Target, a bacterial dodecin domain-containing protein (its residues carry no prefix): MSVAKVIEISSESAKSFEDAVNSGIQQASKTVHGIRSAWVNGQQAIVDKDRVTRYRVDMKVSFVVD

Starting antibody Fv (H: for heavy, L: for light, each chain numbered sequentially): VH: QVQLVQSGAEVKKPGSSVKVSCKASGGSISKLLISWVRQAPGQGLEWMGWIFPIAERSNYAQKFQGRVIITADESSNTAYMELNSLKSEDTAVYYCAKYYYPGYELKDDFDPEALDIWGQGTMVTVSS VL: DIVLTQTPLSLPVSLGDQASISCRSSQSLVQSNGFISLHWYLQKPGQSPKLLIYKASERASGVPDRFSGSGSGTDFTLKISRVEAEDLGVYFCSQSLQSANVTFGAGTKLELK

Structure prediction before any mutation:
Amino acid sequence: MSVAKVIEISSESAKSFEDAVNSGIQQASKTVHGIRSAWVNGQQAIVDKDRVTRYRVDMKVSFVVD
Amino acid sequence: QVQLVQSGAEVKKPGSSVKVSCKASGGSISKLLISWVRQAPGQGLEWMGWIFPIAERSNYAQKFQGRVIITADESSNTAYMELNSLKSEDTAVYYCAKYYYPGYELKDDFDPEALDIWGQGTMVTVSS
Amino acid sequence: DIVLTQTPLSLPVSLGDQASISCRSSQSLVQSNGFISLHWYLQKPGQSPKLLIYKASERASGVPDRFSGSGSGTDFTLKISRVEAEDLGVYFCSQSLQSANVTFGAGTKLELK
């Protein structure tokens, strides 16, 4: 029987929130196998000179240990 | 803030083994990605391996495969590095260090690939 | 295996000098997502290493702005605009491109002339 486990990560992208999610999962996959889903806890747009310059996401990444 | 405190210095004979401890405080060892790095006197840094207890994964540098065992004990909040079949060239300071990896607290924007908190080091001397 | 070559191995300076340290990688350290897996550490005499720069150019918390990192691909540089006594020690570059495994450069000793 597989048990789902969760880690919490933060990731950032200059492109979009979507890219921040994908990049965060890619980084986590370097040490975590069996990633099934990620719950986005929060999204933060970083603003400089009245313009969004970076996109930050906080995620709970669910994975299964085999 | 996580802190890593290592066991004291050891003197060993060739052919024996050493087991160095790394006790975490301010966070659970199960959620830390921990590397072991050594430094021979007057020399550079040499990576030995990592453990990520919650993921049930570890990995060792090829040079140490078969001689090193890295473990973690959640009940004592402690990681261990055991090096077997010691030789004089294993004389070094041994460090544990954690990668930055966000927990459930507010987070800085650190790359989880960098080693941000290091233990104080454990001197292991191998001499006949 | 990724090899990191640091130059120079010893860098004598006077306080107030600008210093520049090079790290060259045998392979590109740019990940498919664009992240650069190159980091810098300072080890002062008798101390553990401390993280200085991560992702080639990002200063760790509490690191003064006189430290700057640059570079891409295989060639990386750490610069100190005005060396202070507290900056003396050994600087290591490191990479963690694959699987959180780590390689260190041989180190650059920043020391007084």

All structures and effects on binding here are a model's predictions, not measurements.

## Round 1: L:N33R

The L:N33R variant is predicted to bind worse than the starting design, our first template. In CDR-L1, the asparagine rests against Q26 and hydrogen-bonds to Q27 on the target's helix. Arginine reaches D19 and S23 instead, while H:Y104 loses E8 and L:S96 loses its backbone bond to K30. The new salt bridge to D19 apparently does not repay these losses.

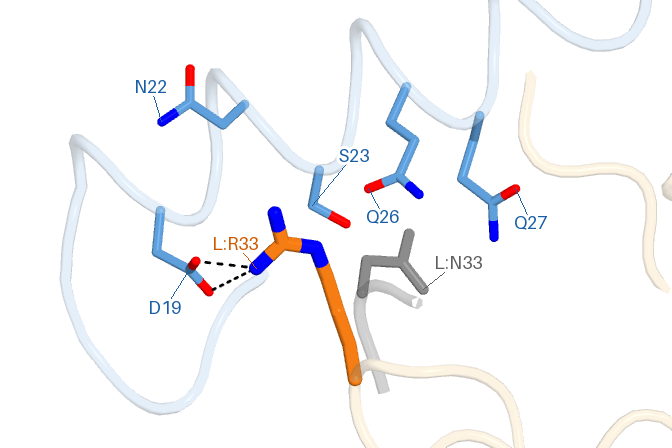
L:N33R near D19, S23, Q26 and Q27, with the old side chain gray, the new one orange and target residues blue. The close-ups each come from a single predicted structure, whose polar contacts are dashed; the description keeps to bonds found in a majority of the models.

## Round 2: H:D111F + H:E113Y

With H:D111F + H:E113Y, predicted binding goes up. In CDR-H3, H:D111 only grazes Q27, whereas phenylalanine lies against I9, Q27 and A28 and makes a backbone hydrogen bond to Q27. H:Y113 gives up the glutamate's salt bridge to K30, but covers Q27, K30 and T31 and hydrogen-bonds to T31 and the Q27 backbone.

This surface between strand and helix seems to suit rings better than acids, though we cannot divide the credit. The pair becomes the template.

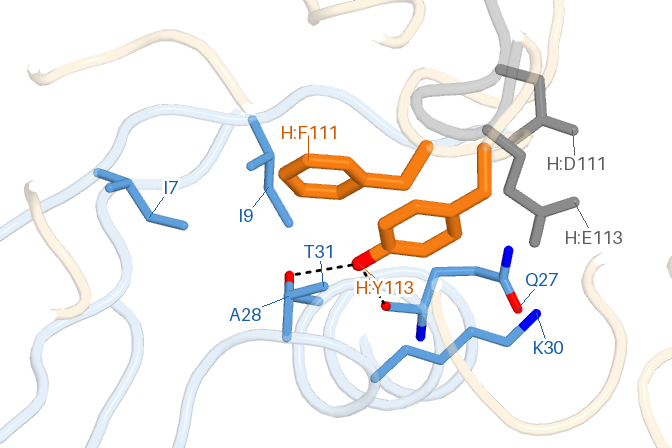
H:D111F + H:E113Y beside I9, Q27, A28, K30 and T31.

## Round 3: H:Y113R + L:S96T

H:Y113R + L:S96T performs worse than the template in the model. Arginine hydrogen-bonds to Q27 but loses the ring's packing and brings positive charge close to K30, a likely penalty. In CDR-L3, threonine loses the backbone bond that L:S96 makes to K30. Both changes disturb the same lysine's surroundings, and neither is kept.

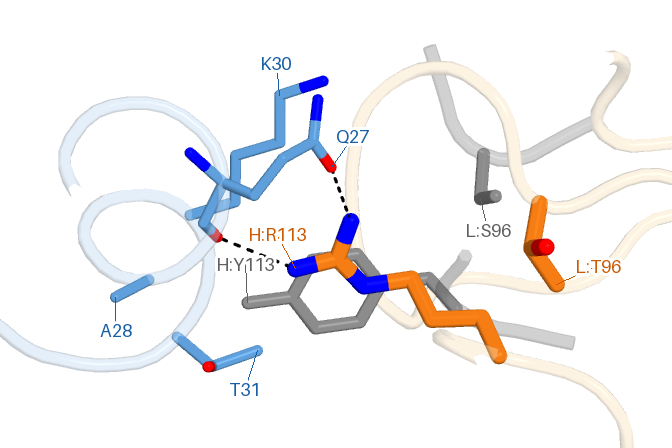
H:Y113R + L:S96T near Q27, K30 and T31.

## Round 4: L:Q31L

Given L:Q31L, predicted binding drops. The CDR-L1 glutamine hydrogen-bonds to Q27 and K30, which a leucine side chain cannot do, and the replacement just brushes Q27. Its neighbors gain bonds to K15 and E12, but these seem not to compensate.

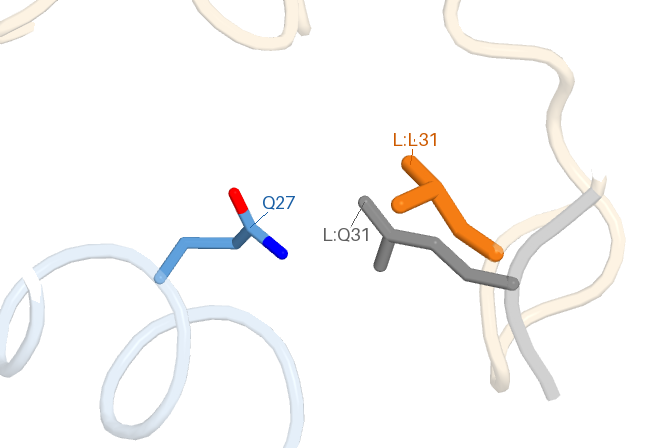
L:Q31L beside Q27, with the old binder laid onto the new pose.

## Round 5: H:D108E + H:F111D + L:N33Q + L:S99Y

For H:D108E + H:F111D + L:N33Q + L:S99Y, the modelled interface is far worse. H:E108 eases a like-charge approach to E12, and L:Y99 in CDR-L3 gains contact with K30. However, restoring H:D111 removes the ring's packing against I9, Q27 and A28, and L:Q33 loses hydrogen bonds to S23 and Q26. H:Y113 also lets go of K30, so there are several plausible causes.

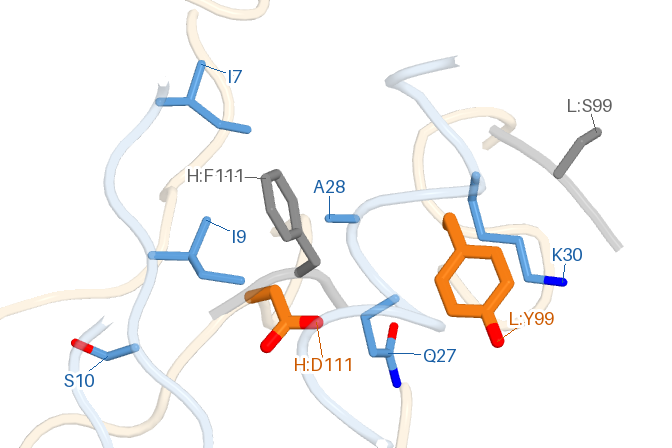
H:F111D and L:S99Y with I9, Q27, A28 and K30.

## Round 6: L:S99R

With L:S99R, expected binding falls sharply. The serine sits at the fringe of K30, and the arginine variant cannot be placed reliably on the target. Crowding or repulsion from K30 is possible, but there are no dependable contacts to check.

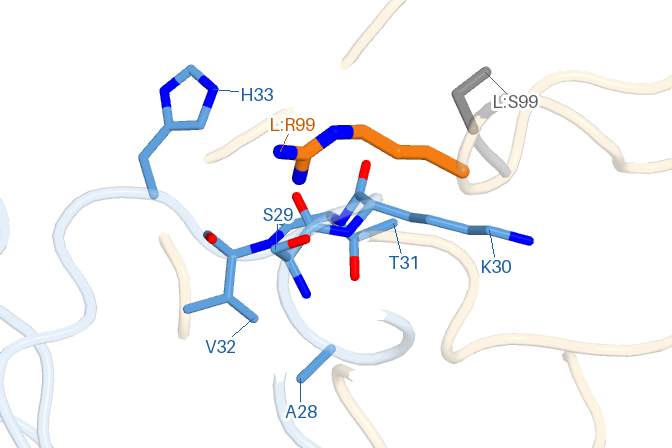
L:S99R laid onto the earlier design's pose, near S29, K30 and T31.

## Round 7: H:D109Y

H:D109Y is predicted to perform on par with the template, which stays. The CDR-H3 aspartate has no lasting contact, while tyrosine lies across S10, E12 and R56 on the strands. Next door, H:F110 loses S11, so this may be a trade more than a gain.

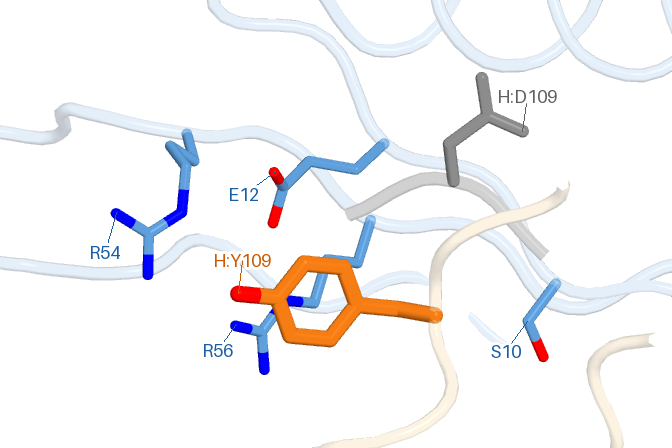
H:D109Y near S10, E12 and R56, with the old binder laid onto the new pose.

## Round 8: H:R57P + L:F35Y

Given H:R57P + L:F35Y, computed binding drops steeply. In the template, H:R57 of CDR-H2 lies against the target's H33 and hydrogen-bonds to it, and L:F35 of CDR-L1 meets Q27. The variant has no trustworthy placement. Proline removes a hydrogen-bonding side chain and constrains the backbone, making it the likelier culprit, but the tyrosine is not cleared.

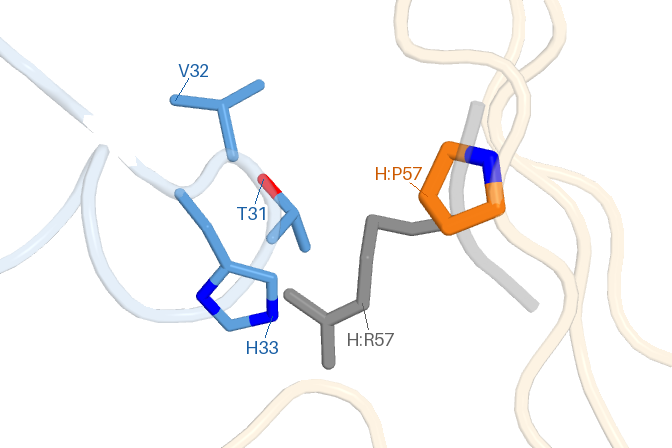
H:R57P near the target's T31, V32 and H33.

## Round 9: H:A55T + L:S99P

The H:A55T + L:S99P variant is expected to bind worse. In CDR-H2, threonine keeps the alanine's contact with V32 and adds F63. Proline reaches K30 and T31, where the serine only skims K30. These added contacts do not explain the decline, and neither change is kept.

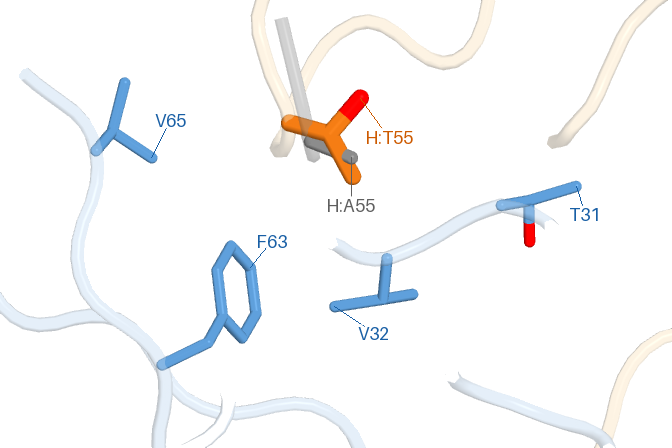
H:A55T beside T31, V32, F63 and V65.

## Round 10: H:F111H + L:N33Q

With H:F111H + L:N33Q, predicted binding goes down. Histidine holds none of the phenylalanine's contacts with I9, Q27 and A28, and L:Q33 keeps the bond to S23 but loses Q26. A smaller, more polar ring may suit I9 and A28 poorly. Notice, though, that both rounds replacing H:F111 also carry L:N33Q, so the effects are entangled.

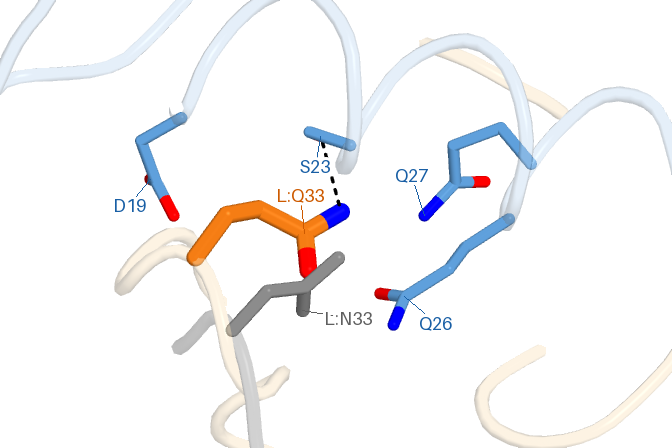
L:N33Q near D19, S23, Q26 and Q27.

## Round 11: H:Y100S + H:Y101F + H:D109Y + L:V30L

H:Y100S + H:Y101F + H:D109Y + L:V30L outperforms the template in the model. In CDR-H3, H:Y101 only skirts I7 and E8, while phenylalanine, lacking the hydroxyl, settles against hydrophobic I9 and A28. H:Y109 meets R56. Neither H:100 nor L:30 engages the target before or after.

Since H:D109Y alone makes little difference, H:Y101F is an appealing explanation, though it is not isolated. All four changes enter the template.

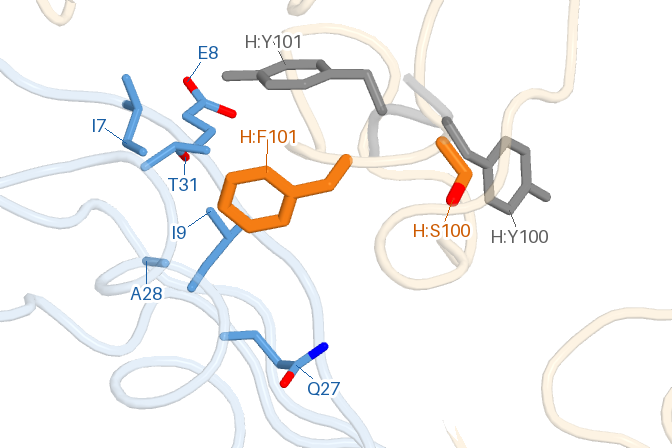
H:Y100S and H:Y101F with I7, E8, I9 and A28.

## Round 12: H:G103Q + L:S99W

Given H:G103Q + L:S99W, modelled binding plunges, and no reliable complex emerges. In the template, H:G103 of CDR-H3 pairs backbone to backbone with strand residue E8, an arrangement a side chain could disturb. Tryptophan also puts bulk where L:S99 sits beside K30. Either could be responsible.

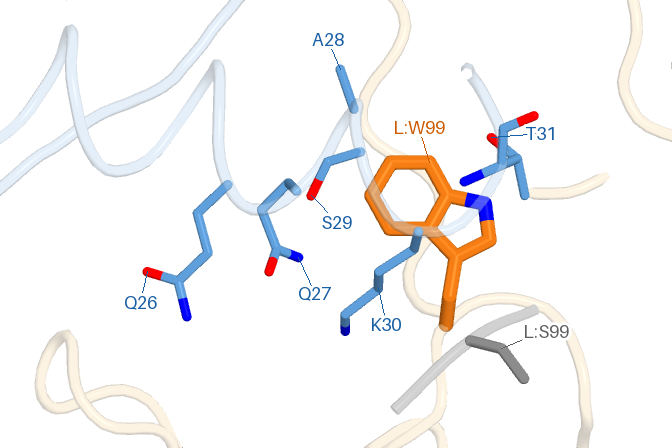
L:S99W laid onto the earlier design's pose, near Q27, K30 and T31.

## Round 13: H:A55L + H:F101L + L:S32V + L:N33S

For H:A55L + H:F101L + L:S32V + L:N33S, predicted binding is far worse. The changes enlarge the alanine near V32 and F63, remove the ring from I9 and A28, and replace CDR-L1 residues that hydrogen-bond to Q26 and S23. The model cannot settle on a placement, so we cannot assign the blame.

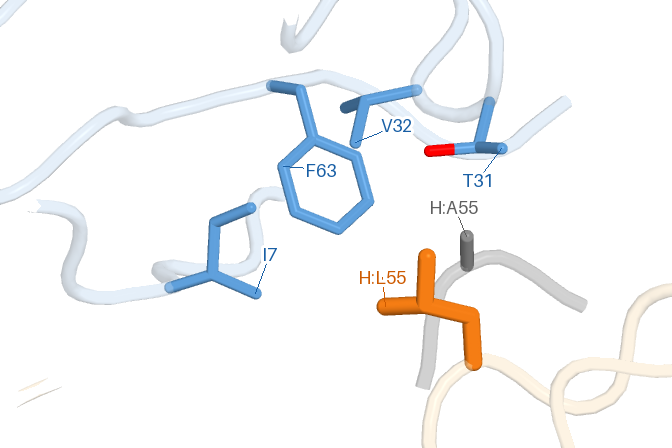
H:A55L near I7, T31, V32 and F63.

## Round 14: H:A114L

With H:A114L, computed binding goes up. Neither alanine nor leucine holds a contact with the target from this CDR-H3 position. Instead, H:F110 gains E12 and R56 and H:P112 gains Q27, while H:Y109 loses R56 and L:Q31 loses K30. Leucine probably acts indirectly, by altering how the loop sits. This variant becomes the template.

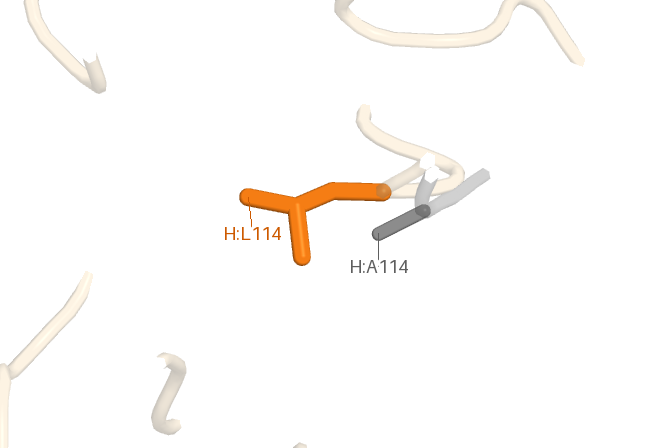
H:A114L, with no target residue close enough to be drawn.

## Round 15: H:A55Y + L:L97F

H:A55Y + L:L97F is predicted to perform far below the template. Tyrosine keeps V32 and adds F63 and a bond to the target's H33 backbone, while L:F97 preserves the CDR-L3 backbone bond to K30. But H:L33 and H:R57 both lose T31. The added bulk may displace these neighbors, which is why contacts beyond the changed residue deserve a look.

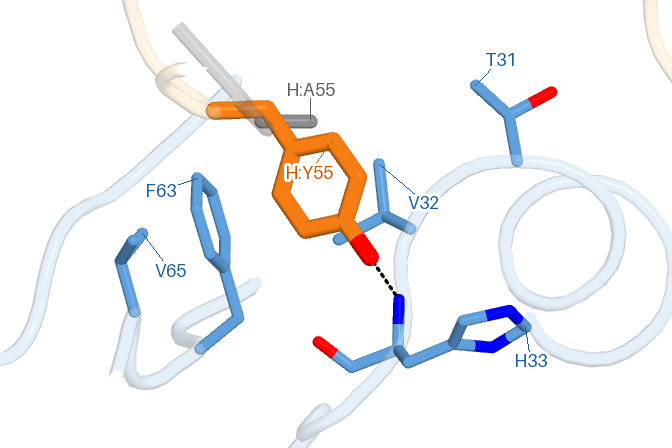
H:A55Y beside the target's T31, V32, H33 and F63.

## Round 16: L:S96W

Given L:S96W, expected binding drops sharply. The serine's backbone bond to K30 disappears, and tryptophan merely grazes Q27. H:F101, H:F110 and H:Y113 lose I7, E12 and K30, respectively. As threonine also loses the bond in round 3, this position seems to need a small side chain to hold its backbone in place.

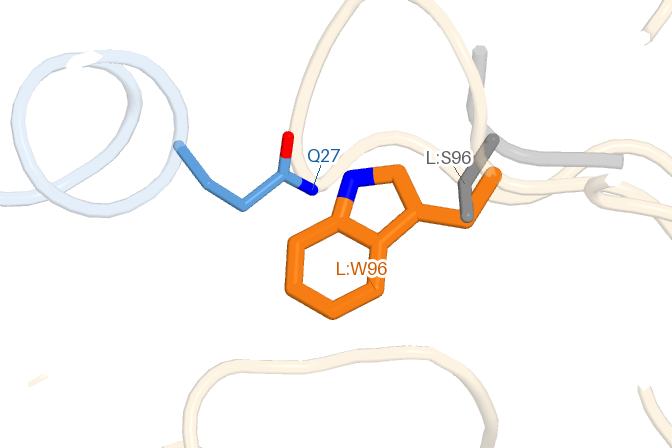
L:S96W near Q27.

## Round 17: H:W50L + H:F101L + L:S32I + L:F35Q

For H:W50L + H:F101L + L:S32I + L:F35Q, the predicted interface is far worse. The leucines give up T31, touched by H:W50 in CDR-H2, and the I7, I9 and A28 patch. L:I32 loses a backbone bond to K15. L:F35, which in this template covers E12, S13, A14 and R54, becomes a glutamine that hardly reaches E12. New CDR-H3 contacts with S10 and R56 apparently cannot offset the combined losses.

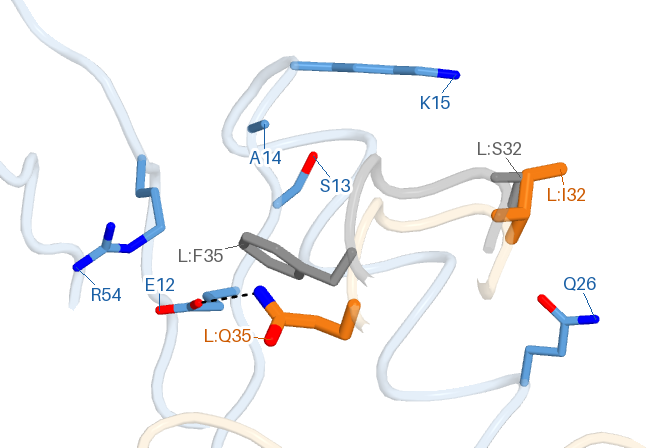
L:S32I and L:F35Q near E12, S13, A14, K15 and R54.

## Round 18: L:G34S

With L:G34S, predicted binding stays about level. The CDR-L1 glycine just brushes A14, and serine just brushes K15. This edge position seems to tolerate a small side chain without profiting, so the template stays.

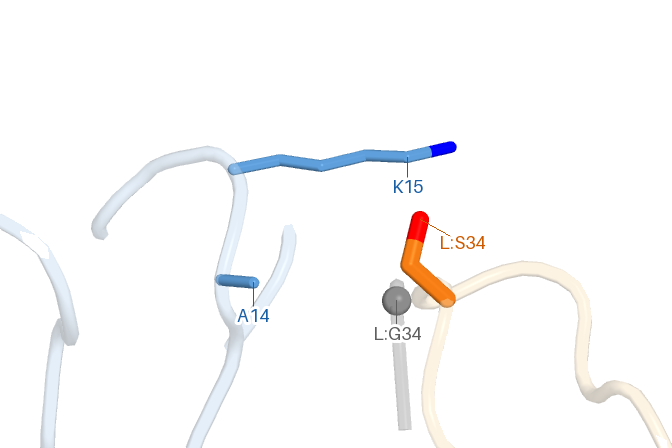
L:G34S beside A14 and K15.

## What the predictions favor

The best design is the round 14 template, predicted to bind far better than the start, with a confidently modelled interface. It carries H:Y100S + H:Y101F + H:D109Y + H:D111F + H:E113Y + H:A114L + L:V30L.

Final sequence: VH: QVQLVQSGAEVKKPGSSVKVSCKASGGSISKLLISWVRQAPGQGLEWMGWIFPIAERSNYAQKFQGRVIITADESSNTAYMELNSLKSEDTAVYYCAKYSFPGYELKDYFFPYLLDIWGQGTMVTVSS VL: DIVLTQTPLSLPVSLGDQASISCRSSQSLLQSNGFISLHWYLQKPGQSPKLLIYKASERASGVPDRFSGSGSGTDFTLKISRVEAEDLGVYFCSQSLQSANVTFGAGTKLELK

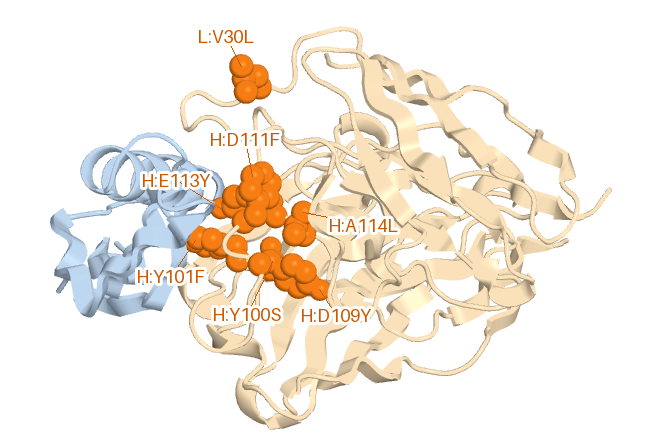
The final complex, with the target pale blue, the binder pale orange and side chains that differ from the start as orange spheres.

The predictions favor aromatic residues along the target's helix and neighboring strands: H:F101 on hydrophobic I7, I9 and A28, H:Y113 packing and hydrogen-bonding across Q27, K30 and T31, and H:F110 and L:F35 around E12. H:F111 arrives with an improvement and seems worth keeping, although it is not among the final design's steady contacts. Leucine at H:114 appears to help from outside the interface.

Around these rings, the models favor keeping the starting contacts. H:L33, H:W50 and H:R57 hold T31, H:F52 and a small H:A55 meet V32, and H:I54 and acidic H:E56 engage K5. In the light chain, L:S32 and L:N33 supply hydrogen bonds around A14, K15 and S23, while L:S96 and L:L97 bind K30 through their backbones.

The predictions argue against positive charge near K30, bulk at L:S96 or L:S99, and replacing polar L:Q31 with leucine. On evidence from combined changes only, they also discourage enlarging H:A55 or giving up the interface's aromatic rings. Above all, they disfavor new contacts that cost the existing hold on K30 and T31.